# Recognition of an archaeal dephospho-CoA kinase by a helical minibinder

The starting design is an 86-residue minibinder that lays helices 1, 2 and 4 against dephospho-CoA kinase from a Candidatus Lokiarchaeota archaeon. Every structure and every change in binding described here is a computational prediction, unconfirmed by measurement.

Target sequence: MIMKTIWGIVGMPGSGKSQAISYAKDFAPVVVMGDVIREETISRGLDITPENLGKISQELRKIEGKAAIASRCVKKIISLPENIIIVDGIRSMFEVDEFRKQFRIIIIAIHTSDNIRHARLQSRNRADDSINLQTILERDNRELGFGLREVIENADYVINNNGTFQELESQCRKLFQQLAYSKITKE

Starting binder sequence: SAPMSEEMEDVLFNFYDYIDFDEDLAIAVLDFMGEVEREGDLDLNTPAGFLAFLKRAHDKGVLSDKSYAFLEKSVREDVAEYGLKL

A model of the two together, with the target as the first chain:
């Protein structure tokens, strides 16, 4: 029996994760963790709104534990015929560990350097950011309790999205082709 | 800057979980959070500091009325559940 492999594609908001996933769709189906929450919201007769989604997400984690959404994704993935599944929306190591119980998981982080991400944000709010960026700040270890930052720090592969869309696509496809080939040759 | 408790980590996780449903909101709120952190007048690792951040974000139009109401209630429920100090 062949063990399924998960490609967990992760990144901070604004990193280019959505583009990377769009390229990965050529290689494997995508399971979106947020869809677990949308499905539960609909099953309760509630409208899809950010408020209802947030309430259901919090309730699931309180009742079923910090890996509740991942556990439901595991059931969906088991039912799929493919041997490689992309997962979108991993935000904590609790979820990575839940997938790892039954699958091989490869975490692929889409990273935009803090300088480039701040420059993109500055192009929207230039006056405020340019003034504050002249202060001497050490930014490499701002621990805000982000589960997502921990997942990114523990990634198996990092794709740096510091250039063009073409550069991002090329890097993504090269990696995805490599990973897909390794899975086939290992059978 | 106070050490962050496990309970405050849950508060922050719920916040990030909520804004992640809307990437444009997430980008705007995280940008504003960075501004508040650079100003340094609020301790975002405490419930009181985080509630003040949410209010400031709402006053500046970064959070809608609905987003602010949800997030503010979420924090206060955690404060009550864990017996945290404001």
């Amino acid at each position: 029996m062949i063990m399924k492999t998960i490609w967990g594609i992760v990144g901070m908001p604004g990193s280019g994760k959505s583009q990377a996933i769009s390229y990965a769709k050529d290689f494997a189906p995508v399971v979106v963790m947020g869809d677990v929450i949308r499905e539960e919201t609909i099953s309760r007769g509630l409208d899809i709104t950010p408020e209802n989604l947030g309430k259901i997400s919090q309730e699931l984690r309180k009742i079923e534990g910090k890996a509740a959404i991942a556990s439901r994704c595991v059931k969906k993935i088991i039912s799929l015929p493919e041997n490689i599944i992309i997962v979108d929306g991993i935000r904590s190591m609790f979820e990575v560990d839940e997938f790892r119980k039954q699958f091989r998981i490869i975490i692929i982080a889409i990273h935009t350097s803090d300088n480039i991400r701040h420059a993109r944000l500055q192009s929207r709010n230039r006056a405020d950011d340019s003034i504050n960026l002249q202060t001497i700040l050490e930014r490499d270890n701002r621990e805000l309790g982000f589960g997502l930052r921990e997942v990114i720090e523990n990634a198996d592969y990092v794709i740096n999205n510091n250039g063009t869309f073409q550069e991002l696509e090329s890097q993504c496809r090269k990696l995805f082709q490599q990973l897909a080939y390794s899975k086939i040759t290992k059978e | 800057s106070a050490p962050m408790s496990e309970e405050m980590e849950d508060v922050l996780f719920n916040f990030y979980d909520y804004i992640d449903f809307d990437e444009d909101l997430a980008i705007a709120v995280l940008d504003f959070m960075g501004e508040v952190e650079r100003e340094g007048d609020l301790d975002l690792n405490t419930p009181a500091g985080f509630l003040a951040f949410l209010k400031r974000a709402h006053d500046k139009g970064v959070l809608s009325d609905k987003s602010y109401a949800f997030l503010e209630k979420s924090v206060r429920e955690d404060v009550a559940e864990y017996g945290l100090k404001l």

On binder helix 1, D17 forms salt bridges with target R61 and R91, F13 lies against that same R61, and D20 also pairs with that R91. Binder Y16, Y18 and F21 meet nonpolar surface at target F146, P50, and I37 with L53, respectively. Helix 2 covers the target loop containing P13 and G14, while helix 4 runs along the target's helical surface from E51 to K62. All edits refer to binder positions.

## Round 1: F21L/L30V

Predicted affinity decreases sharply with F21L/L30V. In the starting design, F21 on helix 1 rests against target I37 and L53, and L30 on helix 2 against target P13. The variant cannot be placed reliably on the target. Both replacements are hydrophobic but smaller, so they may fail to fill these sites, although their separate effects are unknown. The starting design is kept.

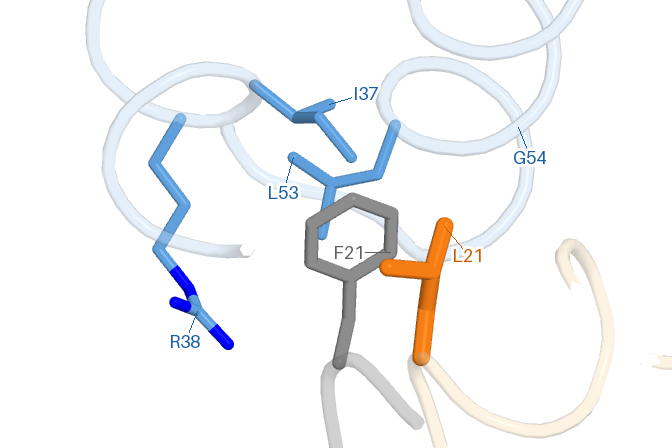
F21L near target I37, L53 and G54, with the old side chain in gray, the new one in orange and target residues in blue. Dashes in these pictures mark polar contacts in a single prediction; the text counts only contacts that most of the models share.

## Round 2: Y18M

Y18M is predicted to be roughly neutral. The helix 1 tyrosine contacts target P50 and hydrogen-bonds to E51, whereas methionine lies against target G54. The binder moves, gaining a salt bridge from its E77 to target K55 and losing the hydrogen bond from its S74 to target Q58, among other changes. These gains and losses may offset one another, and the edit is not adopted.

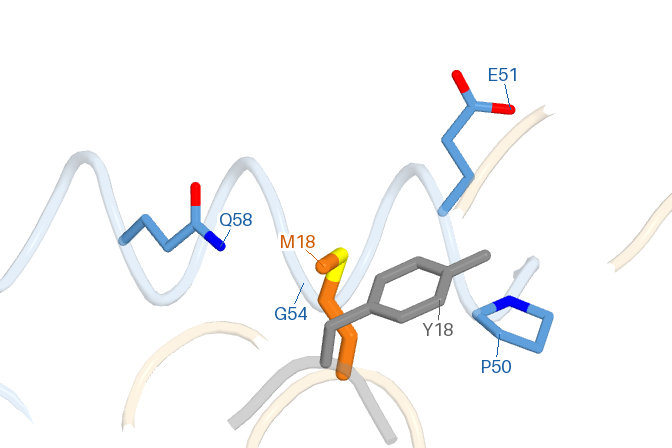
Y18M beside target P50, E51, G54 and Q58.

## Round 3: F70R

F70R ranks far lower than the starting design and is discarded. The phenylalanine on helix 4 spans target E51, G54 and K55, where glycine's lack of a side chain leaves room for a ring. Arginine could in principle pair with the glutamate, but no dependable binding arrangement emerges. A flexible cation near target K55 is plausibly a poor substitute for a flat, nonpolar face.

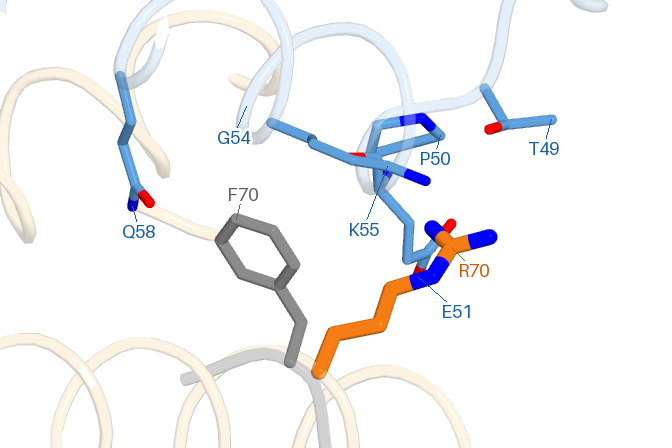
F70R laid onto the earlier design's pose, near target E51, G54 and K55.

## Round 4: F13Y/L54M

With F13Y/L54M, predicted affinity increases. On helix 1, F13 contacts target R61, while Y13 reaches both R61 and R91 as the binder repositions. A ring with a polar edge suits arginine, which has both an aliphatic stem and a flat, charged tip. Binder position 54, on helix 3, makes no persistent target contact before or after. Tyrosine is therefore the more evident explanation, but methionine could act through the fold. Both edits enter the best design so far.

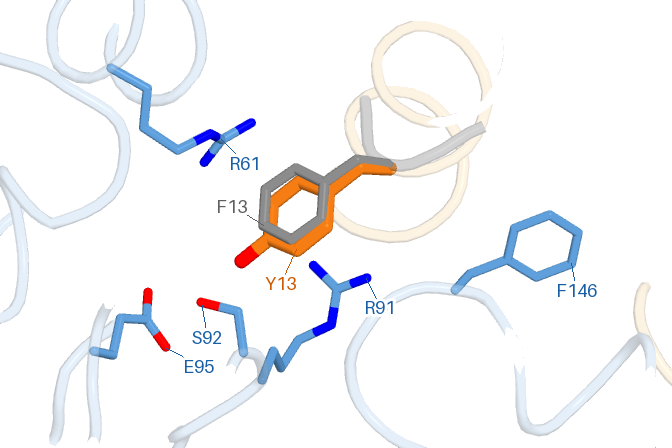
F13Y among target R61, R91, S92 and E95.

## Round 5: D20Y

The predicted effect of D20Y is negative. In the best design so far, this helix 1 aspartate only grazes target P13 and R91, and tyrosine makes fuller contact with both. One inference is that a negative charge near the arginine is worth more than the added packing, even without a close salt bridge. D20 stays.

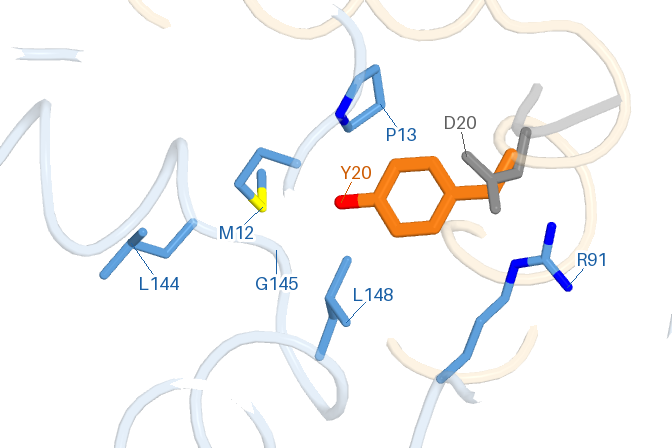
D20Y with target P13, R91 and L144.

## Round 6: L30H

L30H is expected to reduce affinity substantially. The helix 2 leucine lies against target P13 and E143, while histidine meets M12 and P13. The binder settles differently, gaining a salt bridge from its E6 to target K66 but bringing its E37 close to target E143. That repulsion, or a polar ring on a nonpolar stretch of loop, may account for the loss. Leucine is retained.

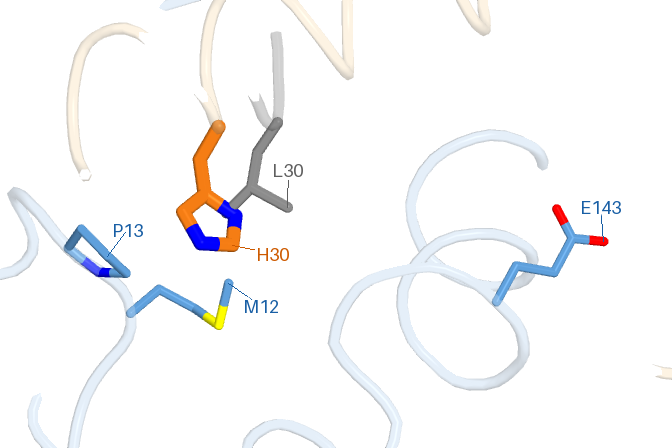
L30H next to target M12, P13 and E143.

## Round 7: Y13F/Y18N

Y13F/Y18N is predicted to be strongly deleterious. Before the edits, Y13 contacts target R61 and R91, and Y18 covers target P50; afterward, the binder's placement is uncertain. Helix 1 loses a hydroxyl at one site and trades a ring for a short polar amide at the other. Either change could contribute, and neither is kept.

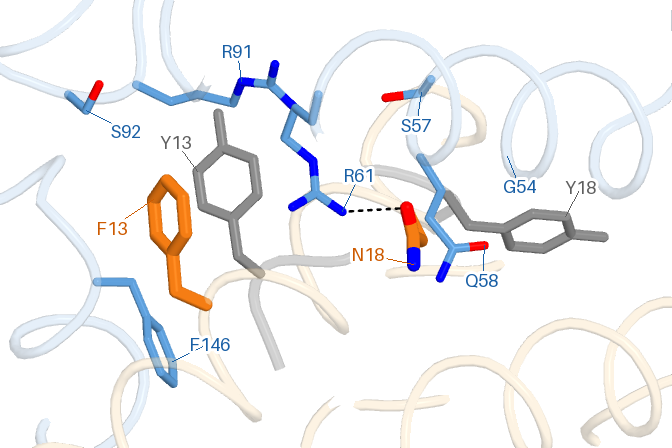
Y13F/Y18N with target G54, Q58, R61 and R91.

## Round 8: Y16F/K66E

Y16F/K66E ranks far lower than the best design so far. On helix 1, either ring at position 16 contacts target F146. On helix 4, binder K66 lies against target E51, so glutamate there puts two negative charges together. The contact of binder Y18 with target P50 also disappears, as does the salt bridge from binder E81 to target K62. Repulsion is a plausible cause, though a cost from the missing hydroxyl cannot be excluded. Both edits are dropped.

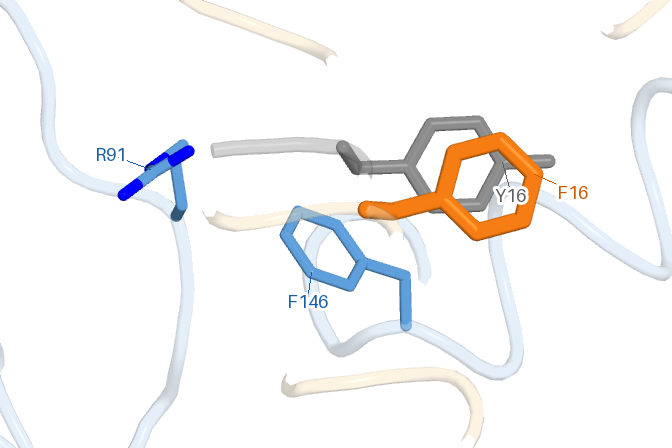
Y16F near target R91 and F146.

## Round 9: E23D

E23D brings a large decrease in predicted affinity. The helix 2 glutamate now makes only glancing contact with target P13, G14 and S18, yet shortening it by one methylene leaves the complex poorly defined. Those light contacts do not explain so large an effect. E23 remains.

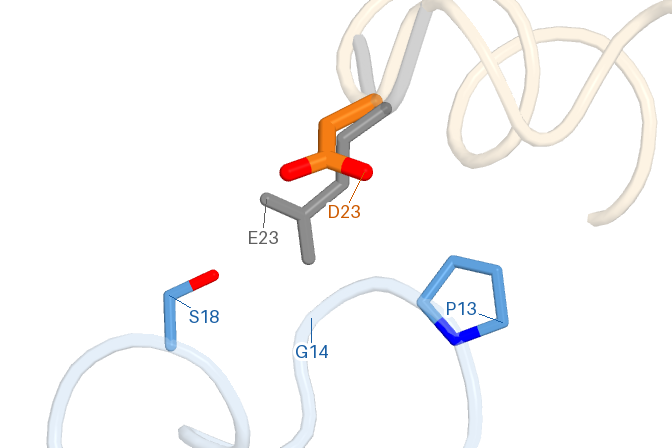
E23D superimposed on the earlier design's pose, beside target P13, G14 and S18.

## Round 10: Y18F

Y18F is predicted to be beneficial. The helix 1 ring keeps its contact with target P50. Elsewhere, binder Y13 gains a backbone hydrogen bond to target R91, and binder L30 reaches target M12. Since only a hydroxyl is removed, the site appears to prefer a wholly nonpolar ring, perhaps because the hydroxyl is costly to withdraw from water. F18 is carried forward.

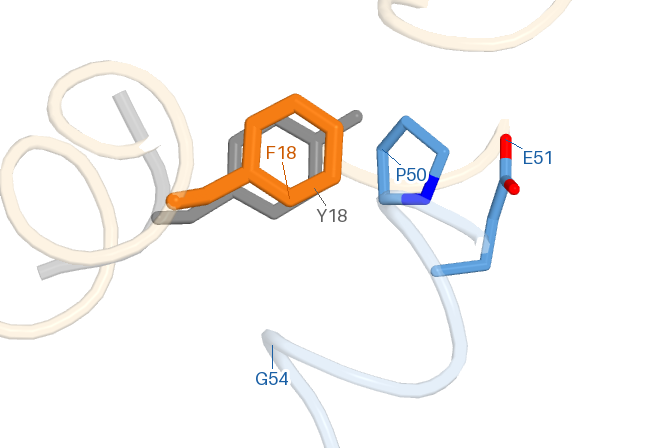
Y18F alongside target P50, E51 and G54.

## Round 11: M33K/G34D

For M33K/G34D, the predicted effect is strongly negative. On helix 2, M33 leans on target R142, while G34 has no lasting target contact. The variant has no well-defined placement. Lysine might be repelled by the arginine, and aspartate might disturb the binder's own packing, but the two effects cannot be separated. The pair is set aside.

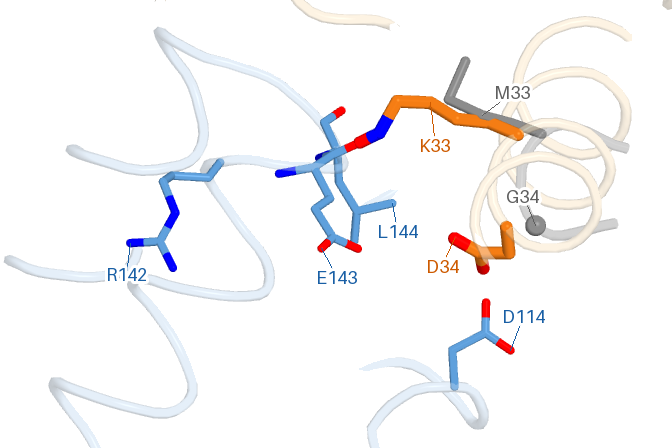
M33K/G34D near target R142, E143 and L144.

## Round 12: D17E/N45F

D17E/N45F is expected to enhance affinity. On helix 1, glutamate preserves aspartate's hydrogen bond to target S57 and its salt bridges with R61 and R91, and the longer chain also lies along R91. In a binder loop, position 45 exchanges a faint contact with target N141 for one with F146.

As the binder adjusts, its E6 pairs with target K66, its Y13 hydrogen-bonds to target E95, and its Y16 reaches target L148. The two contacts gained in round 10 are lost, along with a hydrogen bond from binder E23 to target S18. Greater reach at the same charge may help, but neither edit is tested alone. Both join the best design so far.

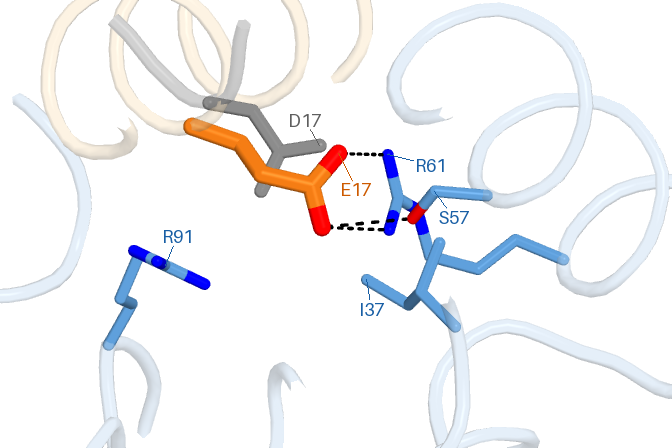
D17E among target I37, S57, R61 and R91.

## Round 13: S74Y

Predicted affinity decreases with S74Y. On helix 4, tyrosine keeps serine's hydrogen bond to target Q58, adds one to the backbone of G54, and contacts K55. However, binder F70 loses target G54, binder D78 loses its salt bridge with target K62, and binder Y13 no longer bonds to target E95. The bulky ring may gain its contacts at the expense of existing ones. Serine is kept.

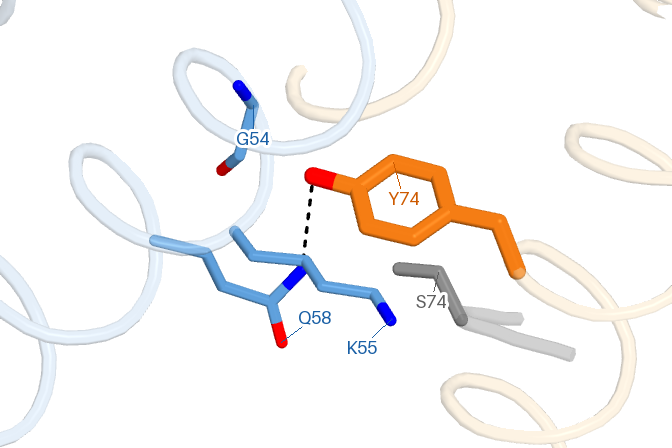
S74Y beside target G54, K55 and Q58.

## Round 14: F18Y

The reversion F18Y ranks far lower. Both rings contact target P50 and E51 from helix 1, and tyrosine even adds a hydrogen bond to E51. Meanwhile, binder Y13 loses its bond to target E95, and binder F70 leaves target G54. In agreement with round 10, the hydroxyl seems to cost more than its hydrogen bond returns. F18 stays.

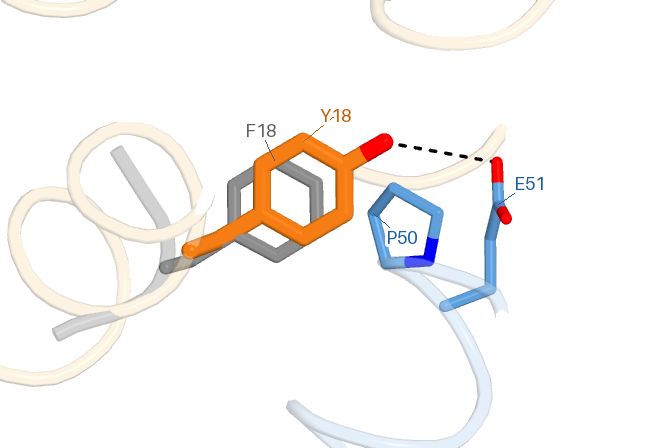
F18Y with target P50 and E51.

## Round 15: M33W

The predicted effect of M33W is positive. By now the helix 2 methionine has no consistent target partner, whereas tryptophan reaches target L144. Binder F15, Y16 and L30 also gain contact with that leucine, suggesting that the large indole completes a hydrophobic cluster. This apparently outweighs the lost contacts of binder Y13 with target E95 and binder F18 with target E51. W33 becomes part of the best design so far.

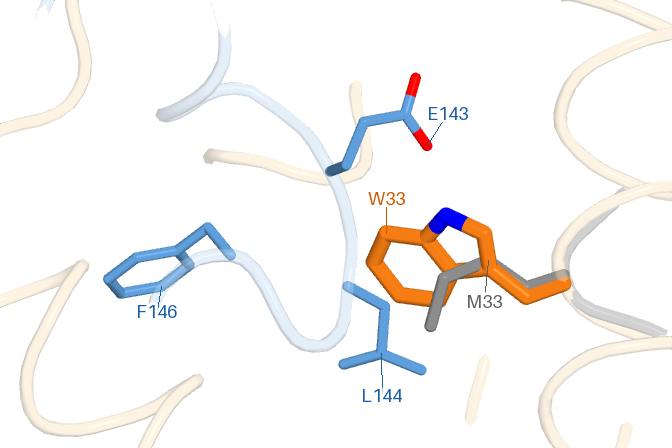
M33W near target E143, L144 and F146.

## Round 16: F18P/S74D

F18P/S74D is expected to reduce affinity greatly. F18 covers target P50 and S74 hydrogen-bonds to target Q58, but the variant's contacts cannot be assigned reliably. Proline removes the ring and may distort helix 1, while aspartate adds a charge at a neutral site on helix 4. Either could be responsible, and neither is adopted.

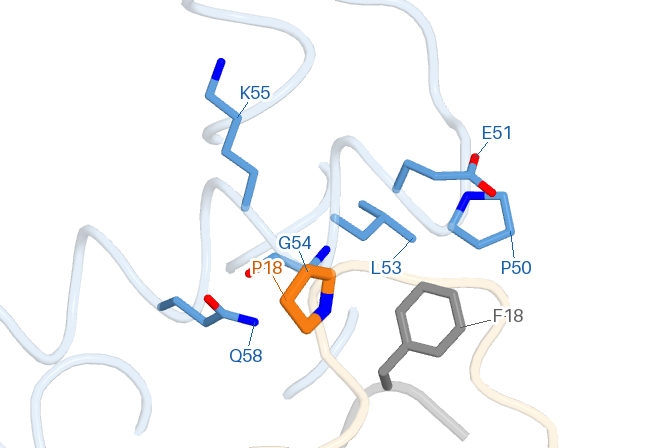
F18P overlaid on the earlier design's pose, near target P50, E51, L53 and G54.

## The final design

The best design overall comes from round 15 and carries F13Y/D17E/Y18F/M33W/N45F/L54M. It ranks far higher than the starting design, and its interface is predicted with confidence.

Final binder sequence: SAPMSEEMEDVLYNFYEFIDFDEDLAIAVLDFWGEVEREGDLDLFTPAGFLAFMKRAHDKGVLSDKSYAFLEKSVREDVAEYGLKL

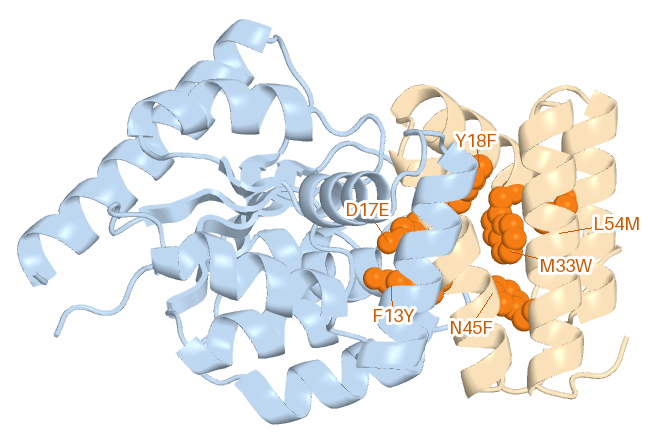
The whole final complex, with the target in pale blue, the binder in pale orange and side chains that differ from the start as orange spheres.

## What the target wants from a binder

Around target R61 and R91, the predictions favor acids flanked by aromatic rings. Binder E17 bridges both arginines, D20 pairs with R91, and Y13 and Y16 lie alongside. The support for E17 and Y13 comes from paired edits, so their individual contributions remain uncertain.

At the neighboring patches, the predictions favor sizeable nonpolar side chains: binder F18 on target P50, F21 on target I37 and L53, F70 over target G54, L30 between target P13 and L144, and W33 on that same leucine. Single edits support F18, L30, W33 and F70 over the alternatives tried. They also favor glutamate over aspartate at binder position 23, beside target G14, and a small serine at 74, facing target Q58.

The predictions argue against a tyrosine hydroxyl at binder position 18, histidine at 30, arginine at 70, and tyrosine at 20 or 74. Paired edits suggest, less firmly, avoiding smaller side chains at 21 and 30, proline within helix 1, and new like charges near target E51 or R142. An added hydrogen bond or packing contact does not by itself raise predicted affinity, and must be weighed against what the rest of the interface gives up.